The binder covered a mostly helical surface of a subclass B3 metallo-beta-lactamase, where small alanines and a few larger hydrophobic side chains lay among positively charged arginines. It was a 64-residue minibinder with two helices joined by a loop. All structures and effects on binding described here came from calculation, not experiment.

Target sequence: MRAAIAVLLAMTPMGSADAQRRADPLTRPIVGDHTAEWLAPRPPVRVFGNSYLVGFGGLNVALIDTGKGLILIDGALPQAAPAILANVAKLGFRPRDIRYILSTEPHFDHAGGIAALARDTGATVVASVRGAEGLRSGRLAADDPQRGYDSRFPAVGTVKVMRDGEVLRLGSVAIRAEATPGHTMGSMSWSWRSCARAQCRAIVFASSLNPVSADGYRYTVAAGRPIVAAFARSHARMRRIPCDILITAHADQGGRTDRFRTEAGACQAYAAASGQALATRLREERSR

Starting binder: MTKEEELKRLKAIREILEELKDEFAEEVDKNIDDEDWSEEDLDILIDFFDIEHDLTKLILELKR

Backbone model:
């Protein structure tokens, strides 16, 4: 019958319509040059006391057992969300016990999985003021040095705002918001204490502190001045945060490839290396 | 002077330098509202970052 042929012809665009309808839009992969490296599988590991890593070889995701629910920090890429929840389960925790998901920056490689994670856990997503704007839009802000990449990620519908110095309390854990703008103007680092028996350690989950931009961007023009000033304040902040253990959002930004750092001065070394990277970039722009 | 005392004094010097850098950057930002960084101000800012890097390197080396 001619009506059956007309139905089949309506299916030609964009591949199989039924297959696309079944695909989960919140975990649809974002693939790029670094994806395999970033998402290299790693077993979940205890950092110290009640704090764990549940991410990957290139992108850190932290999990904290508060005794009254779980706190997750970051979400990697969209396609990573199922693996993060699988790692949580491998530690013997229930993903639905995740009460909060904290975000470091509104970029696809750290925030990309957050929409799926929030949907699948019911967790409250938490970010800075500017981070929340980026998470709600799923797009780069106008002042983002990487704006020229035009990268996107699944938007998060509801985001709770925390400001610099505010503390989120759940169970035995108090997590302090440490504003570290510069890499994005919404970047936030997170600090807390974890204890094992009578010993406690200060842990910092640090946002990226280095300049990264799309081609043609310049930090040395008028529009870049607030960003350079923000970097300077953020590097100084990172040197002063109590820090026995450093977790960087990209595993290699802490100056080692071991997923987290425990040597004395790790946060200070991270801030110093990041400041040097900024000075190098400013010097390069000046000589052009 | 002990290594511990040296480290304490170096960290205090770095804190003062950080405060001066922040004050410098804030004052420049107030005074050049819609303008690019001048070469002179940018050179000073870069010098602050270089000194902070060298101080932190020295502090970490002395801890070893």
């Amino acid at each position: 019958m001619r009506a059956a042929i007309a139905v089949l012809l309506a299916m030609t665009p964009m591949g199989s319509a039924d297959a696309q309808r079944r695909a989960d839009p919140l975990t649809r992969p974002i693939v790029g040059d670094h994806t395999a490296e970033w998402l290299a599988p790693r077993p979940p590991v205890r950092v110290f006391g009640n704090s764990y890593l549940v991410g990957f070889g290139g992108l850190n995701v932290a999990l904290i057992d508060t005794g009254k629910g779980l706190i997750l920090i970051d979400g990697a890429l969209p396609q990573a969300a199922p693996a993060i929840l699988a790692n949580v389960a491998k530690l013997g925790f229930r993903p639905r016990d995740i009460r909060y998901i904290l975000s470091t920056e509104p970029h696809f490689d750290h925030a990309g999985g957050i929409a799926a994670l929030a949907r699948d856990t019911g967790a409250t997503v938490v970010a800075s003021v500017r981070g929340a704007e980026g998470l709600r839009s799923g797009r780069l802000a106008a002042d983002d040095p990487q704006r020229g990449y035009d990268s996107r990620f699944p938007a998060v519908g509801t985001v709770k705002v925390m400001r610099d110095g505010e503390v989120l309390r759940l169970g035995s854990v108090a997590i302090r918001a440490e504003a570290t703008p510069g890499h994005t103007m919404g970047s936030m680092s997170w600090s807390w204490r974890s204890c094992a028996r009578a010993q406690c350690r200060a842990i910092v989950f640090a946002s990226s502190l280095n300049p990264v931009s799309a081609d043609g961007y310049r930090y040395t023009v008028a529009a870049g001045r607030p960003i350079v000033a923000a970097f300077a304040r953020s590097h100084a902040r990172m040197r002063r945060i109590p820090c026995d253990i450093l977790i960087t959002a990209h595993a290699d930004q802490g100056g080692r490839t071991d997923r987290f750092r425990t040597e004395a001065g790790a946060c200070q070394a991270y801030a110093a290396a990041s400041g040097q990277a900024l000075a190098t970039r400013l010097r390069e722009e000046r000589s052009r | 002077m002990t290594k511990e005392e040296e480290l304490k004094r170096l960290k205090a010097i770095r804190e003062i330098l950080e405060e001066l850098k922040d004050e410098f950057a804030e004052e420049v930002d107030k005074n050049i509202d819609d303008e690019d960084w001048s070469e002179e101000d940018l050179d000073i800012l870069i010098d602050f970052f270089d000194i902070e890097h060298d101080l932190t390197k020295l502090i970490l080396e002395l801890k070893r």

Trial 1 put glutamate in place of the binder's Lys21, aspartate in place of Glu35 and lysine in place of Leu60, and it underperformed the starting design in silico. Lys21 had rested on the target's Ala232, near the like charge of Arg239, while Glu35's backbone had hydrogen-bonded to target Arg225. Leu60 had covered target Gly265 and Ala269, a nonpolar spot that may have suited lysine poorly. The variant had no reliable pose in which to check this.

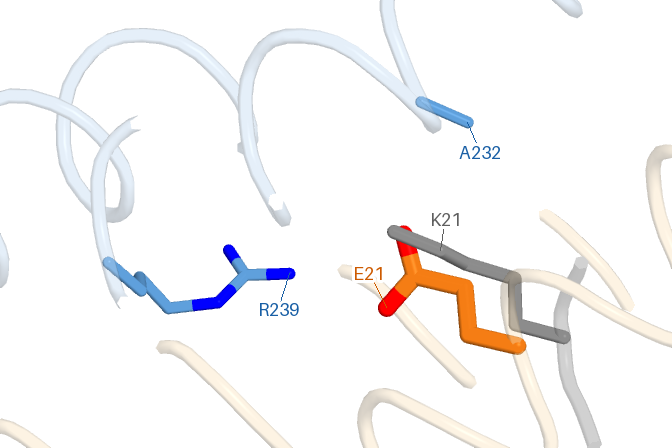
Glutamate in place of Lys21 near target Ala232 and Arg239, with the old side chain gray, the new one orange and target residues blue. Throughout, dashed lines are the polar contacts of just the one model drawn; a bond that most other predictions lack is treated as absent in the text.

In trial 2, arginine in place of Asp29, glutamate in place of Asp36 and leucine in place of His53 also underperformed. Asp29 had formed a salt bridge with target Arg225, so reversing its charge plausibly introduced repulsion. Asp36 had touched target Val221 and Ala222, and His53 had leaned on target Gln276. The new placement was uncertain.

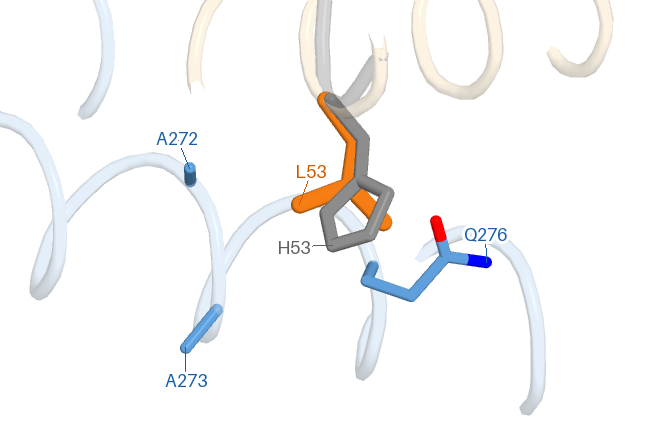
Leucine in place of His53, overlaid on the earlier pose, near target Ala272, Ala273 and Gln276.

Trial 3 combined alanine in place of Phe49 with methionine in place of Leu60 and underperformed badly, yielding no dependable pose. Phe49 had packed against the target's Ala232 and Leu278. Alanine probably left that hydrophobic space unfilled, although the methionine could have contributed.

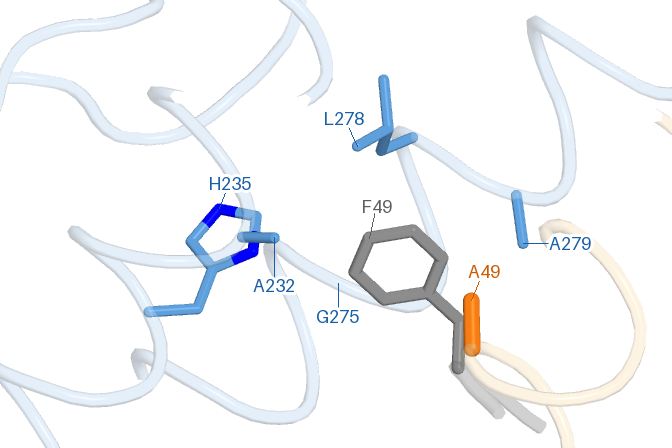
Alanine in place of Phe49 near target Ala232, Leu278 and Ala279.

With tyrosine in place of both Arg14 and Glu18, and leucine in place of Asp36, trial 4 underperformed in silico. The mutations removed side chains that had hydrogen-bonded to target Gln268, paired with target Arg239 and Arg240, and bonded to the backbone of target Ala222, respectively. The rings may have crowded the surface, but the pose was too uncertain to tell.

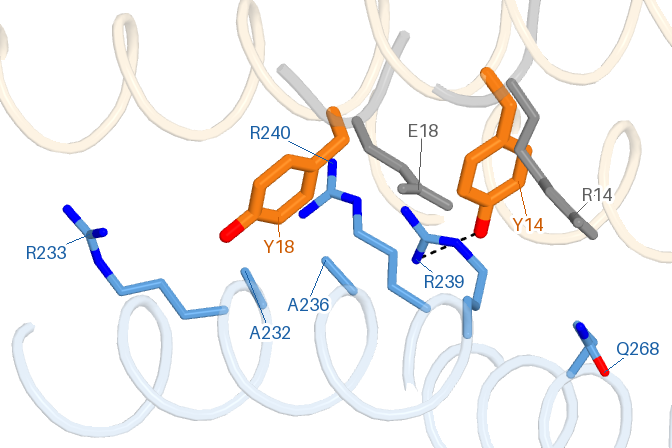
Tyrosines in place of Arg14 and Glu18 near target Ala236, Arg239, Arg240 and Gln268.

Trial 5 introduced glutamate in place of Leu42, tyrosine in place of Glu52 and threonine in place of Lys63. It underperformed severely and could not be placed with confidence. Leu42 had nestled against the target's Thr220, Leu282 and Arg286, where burying a charge was likely costly. Glu52 had paired with target Arg239, whereas Lys63 had only grazed the surface.

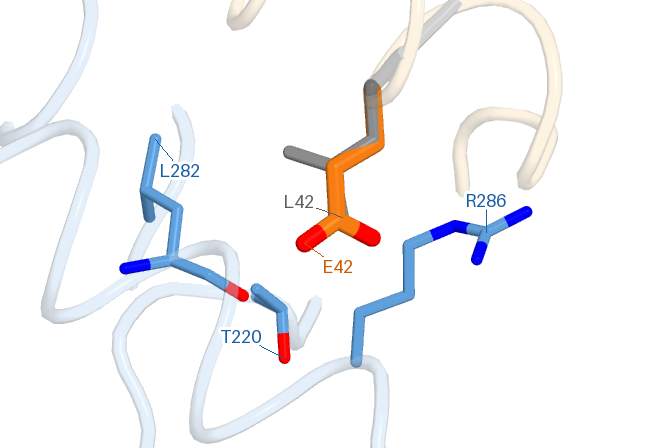
Glutamate in place of Leu42, overlaid on the earlier pose, near target Thr220, Leu282 and Arg286.

In trial 6, glutamate in place of Asp50 outperformed the starting design in silico and was kept. The longer acid preserved the salt bridge to target Arg283 and traded a hydrogen bond with Gln276 for packing on Ala279. Its extra methylene apparently let it cover a nonpolar spot while still reaching the charge.

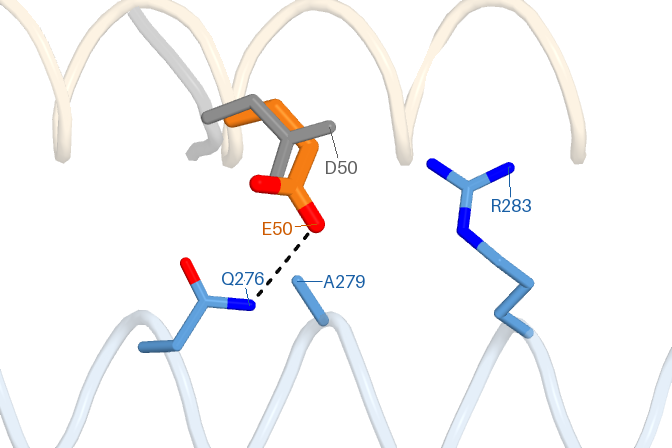
Glutamate in place of Asp50 near target Gln276, Ala279 and Arg283.

Trial 7, with glutamine in place of Lys21, aspartate in place of Glu52 and tyrosine in place of His53, underperformed the best design so far. Position 21 still only brushed target Ala232, and Asp52 gained a salt bridge with target Arg239. Tyr53 spread across the target's Ala272, Ala273 and Gln276 but lost histidine's hydrogen bonds to Gln276 and the Ala272 backbone. That trade may have been unfavorable in this setting.

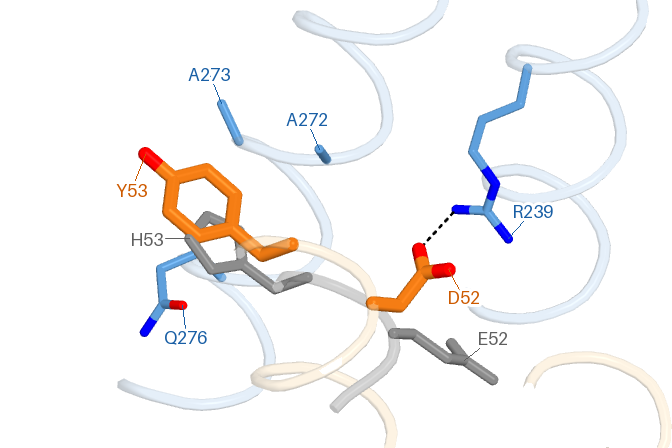
Tyrosine in place of His53 and aspartate in place of Glu52 near target Arg239, Ala272, Ala273 and Gln276.

Glutamate in place of both Asp22 and Asp43, with aspartate in place of Glu50, underperformed by a wide margin in trial 8. No convincing pose emerged. Asp22 had lacked a stable contact, but Asp43 had paired with target Arg286, and shortening Glu50 undid the earlier gain. Since every charge was preserved, side-chain length seemed to matter.

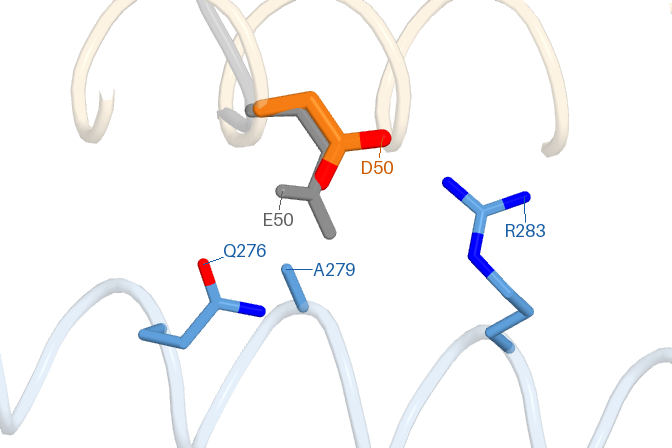
Aspartate in place of Glu50, overlaid on the earlier pose, near target Gln276, Ala279 and Arg283.

Trial 9 used glutamate in place of Lys21, tryptophan in place of Asp29 and glutamine in place of His53. It roughly matched the best design so far and was not kept. Glu21 remained peripheral, Trp29 exchanged a salt bridge for packing on target Arg225 and Val228, and Gln53 lay on target Ala272 and Gly275 without histidine's hydrogen bonds. New salt bridges from the binder's Asp22 and Glu26 to target Arg233 may have offset the losses.

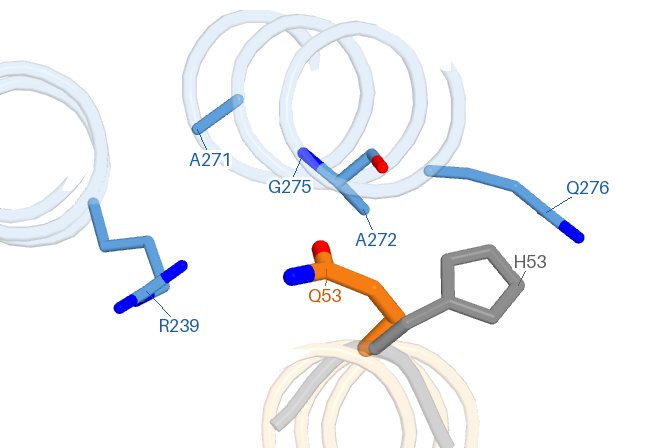
Glutamine in place of His53 near target Ala272, Gly275 and Gln276.

For trial 10, glutamine in place of Lys21 and phenylalanine in place of Trp37 together outperformed the best design so far, and both were carried forward. Gln21 now packed on target Ala232. Phe37 retained tryptophan's packing on target Arg225 and Val228 and added packing and a backbone hydrogen bond with Thr220. The smaller ring perhaps let the loop sit closer, though neither mutation was tested alone.

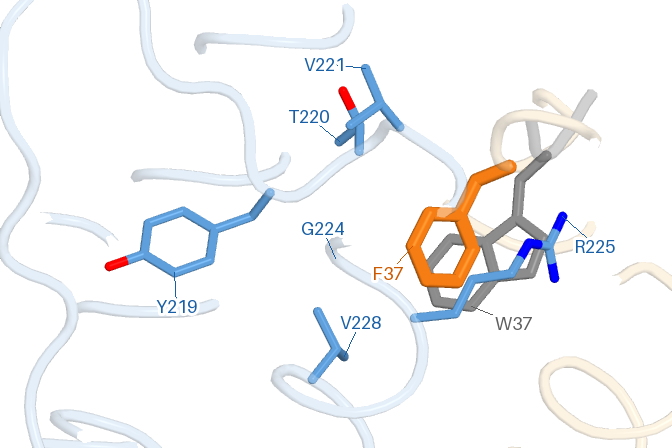
Phenylalanine in place of Trp37 near target Thr220, Arg225 and Val228.

Trial 11 brought serine in place of Ala25 and glutamine in place of both Glu35 and Phe37, and it underperformed heavily in silico. Ser25 lost alanine's packing on target Ala229, and neither glutamine held a lasting contact. Position 35 gave up its backbone bond to target Arg225, but losing the aromatic anchor at 37 seemed the likelier cause.

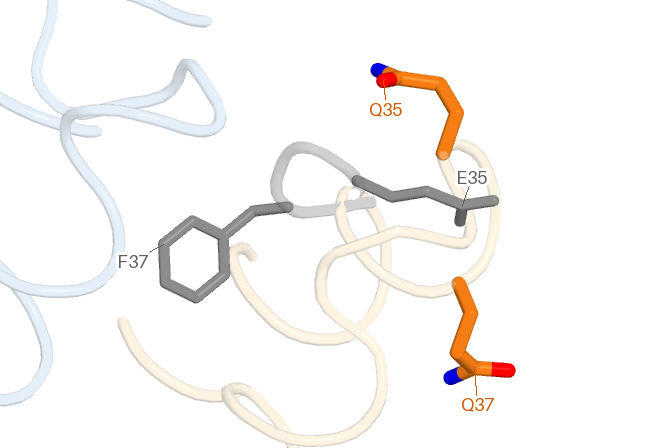
Glutamines in place of Phe37 and Glu35, with the old binder overlaid on the new pose and no target residue near enough to draw.

In trial 12, glycine in place of Glu35, aspartate in place of Glu39 and tyrosine in place of His53 outperformed the best design so far, and all were retained. The binder shifted on the target. Gly35 lost the backbone bond to target Arg225, but Asp39 paired with both Arg225 and Arg286, where glutamate had reached only Arg286. Tyr53 covered the same residues as in trial 7, so its value probably depended on the accompanying mutations or the shifted pose.

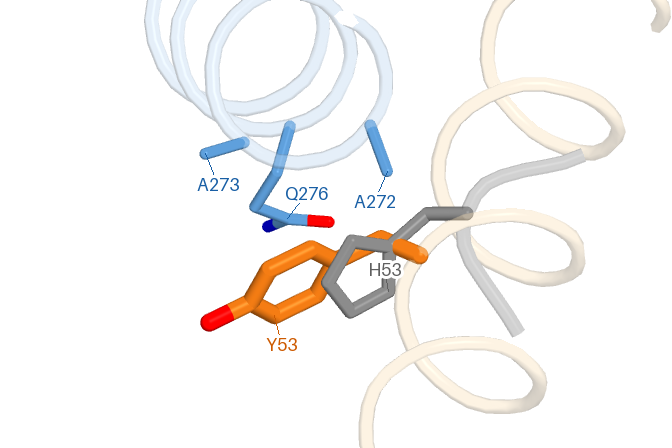
Tyrosine in place of His53 near target Ala272, Ala273 and Gln276.

Trial 13 had alanine in place of Glu18, aspartate in place of Glu52 and arginine in place of Lys63. It outperformed in silico and became the best design so far. Ala18 surrendered glutamate's polar contacts with target Arg239 and Gln268 but fitted against Ala236, Arg239 and Arg240. Asp52 took over the salt bridge to Arg239, and Arg63 hydrogen-bonded to the backbone of target Ala264, which lysine had scarcely reached. A small residue at 18 may have let the first helix settle closer, since Gln21 also gained hydrogen bonds to target Ala232 and Arg239.

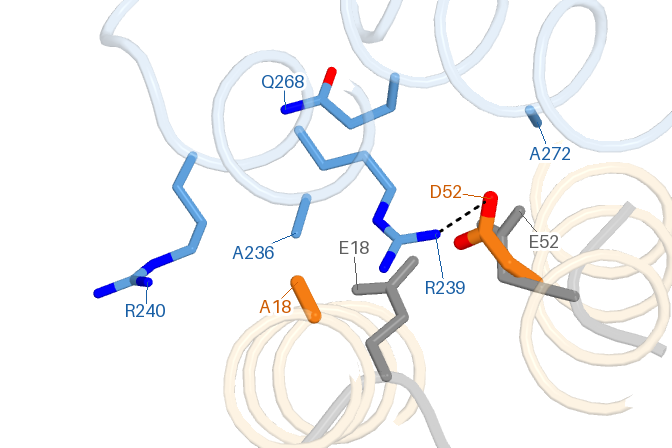
Alanine in place of Glu18 and aspartate in place of Glu52 near target Ala236, Arg239, Arg240 and Ala272.

Leucine in place of Phe49 performed about level with the best design so far in trial 14 and was not adopted. It lost touch with target Ala232 but still packed on Gly275, Leu278 and Ala279, suggesting that hydrophobic bulk mattered more here than aromaticity.

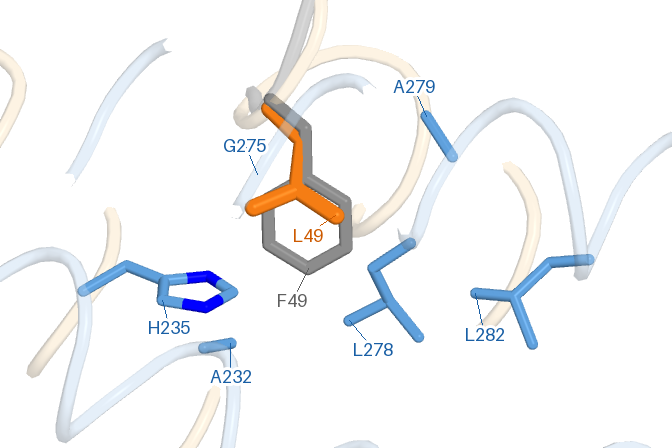
Leucine in place of Phe49 near target Ala232, Gly275, Leu278 and Ala279.

Trial 15 joined serine in place of Asp39, tyrosine in place of Phe49 and leucine in place of Glu50, and it underperformed markedly. Tyr49 added hydrogen bonds to target His235 and the Ala232 backbone. However, Ser39 and Leu50 could not maintain the salt bridges to target Arg225 and Arg283. Those losses, or burial of the tyrosine hydroxyl, could have explained the decline.

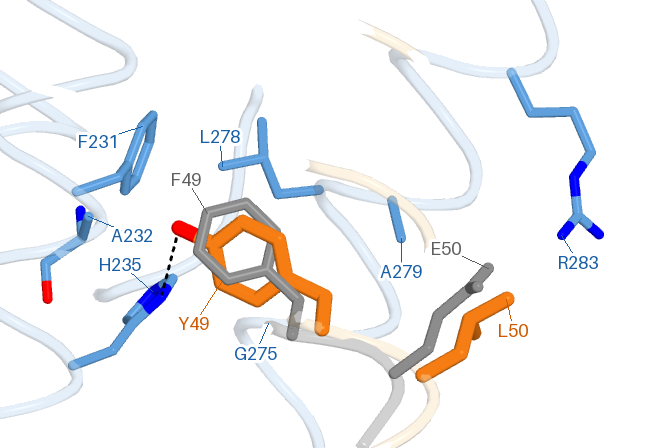
Tyrosine in place of Phe49 and leucine in place of Glu50 near target Ala232, His235, Ala279 and Arg283.

In trial 16, histidine in place of Phe24 greatly underperformed in silico. Neither residue made steady contact with the target, so direct contacts did not explain the result. Ala18 and Gln21 lost some of their interactions, perhaps because the more polar ring disturbed the binder's own packing.

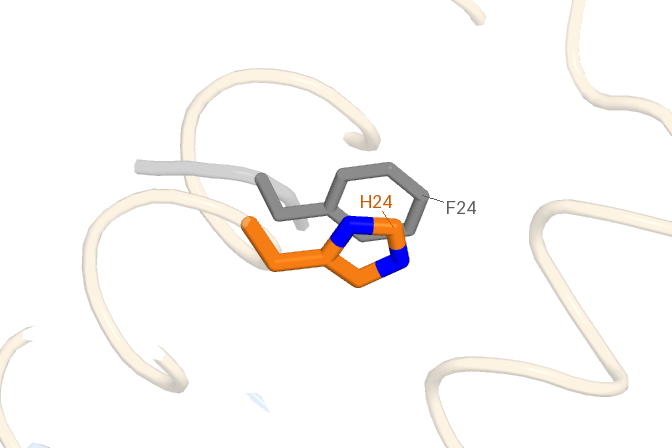
Histidine in place of Phe24, with no target residue near enough to draw.

The design from trial 13 was the best overall, far outperforming the start in silico with a confidently predicted interface.

Final binder: MTKEEELKRLKAIREILAELQDEFAEEVDKNIDDGDFSDEDLDILIDFFEIDYDLTKLILELRR

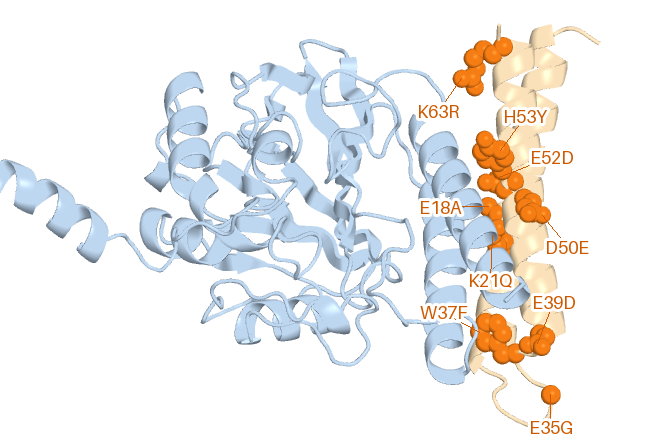
The whole final complex, with the target pale blue, the binder pale orange and side chains that differ from the start as orange spheres.

The predictions favored a hydrophobic center bordered by acids. In the binder, the center comprised Leu42, Ile46 and phenylalanine or leucine at 49, covering target Val228, Leu278, Ala279 and Leu282. It was flanked by an aromatic residue at 37 against target Arg225 and, less certainly, tyrosine at 53. Binder Asp22 and Glu26 paired with target Arg233, Asp39 with Arg225, Asp43 with Arg286, Asp47 and Glu50 with Arg283, and Asp52 with Arg239. Glutamate over aspartate at 50 was the only gain isolated by a single mutation, while small Ala18 and hydrogen-bonding Gln21 and Arg63 helped as parts of combinations. The predictions argued against replacing Phe24 with histidine and, from combined mutations only, against alanine at 49, polar side chains at 37 or 42, and stripping the acids from 39 and 50.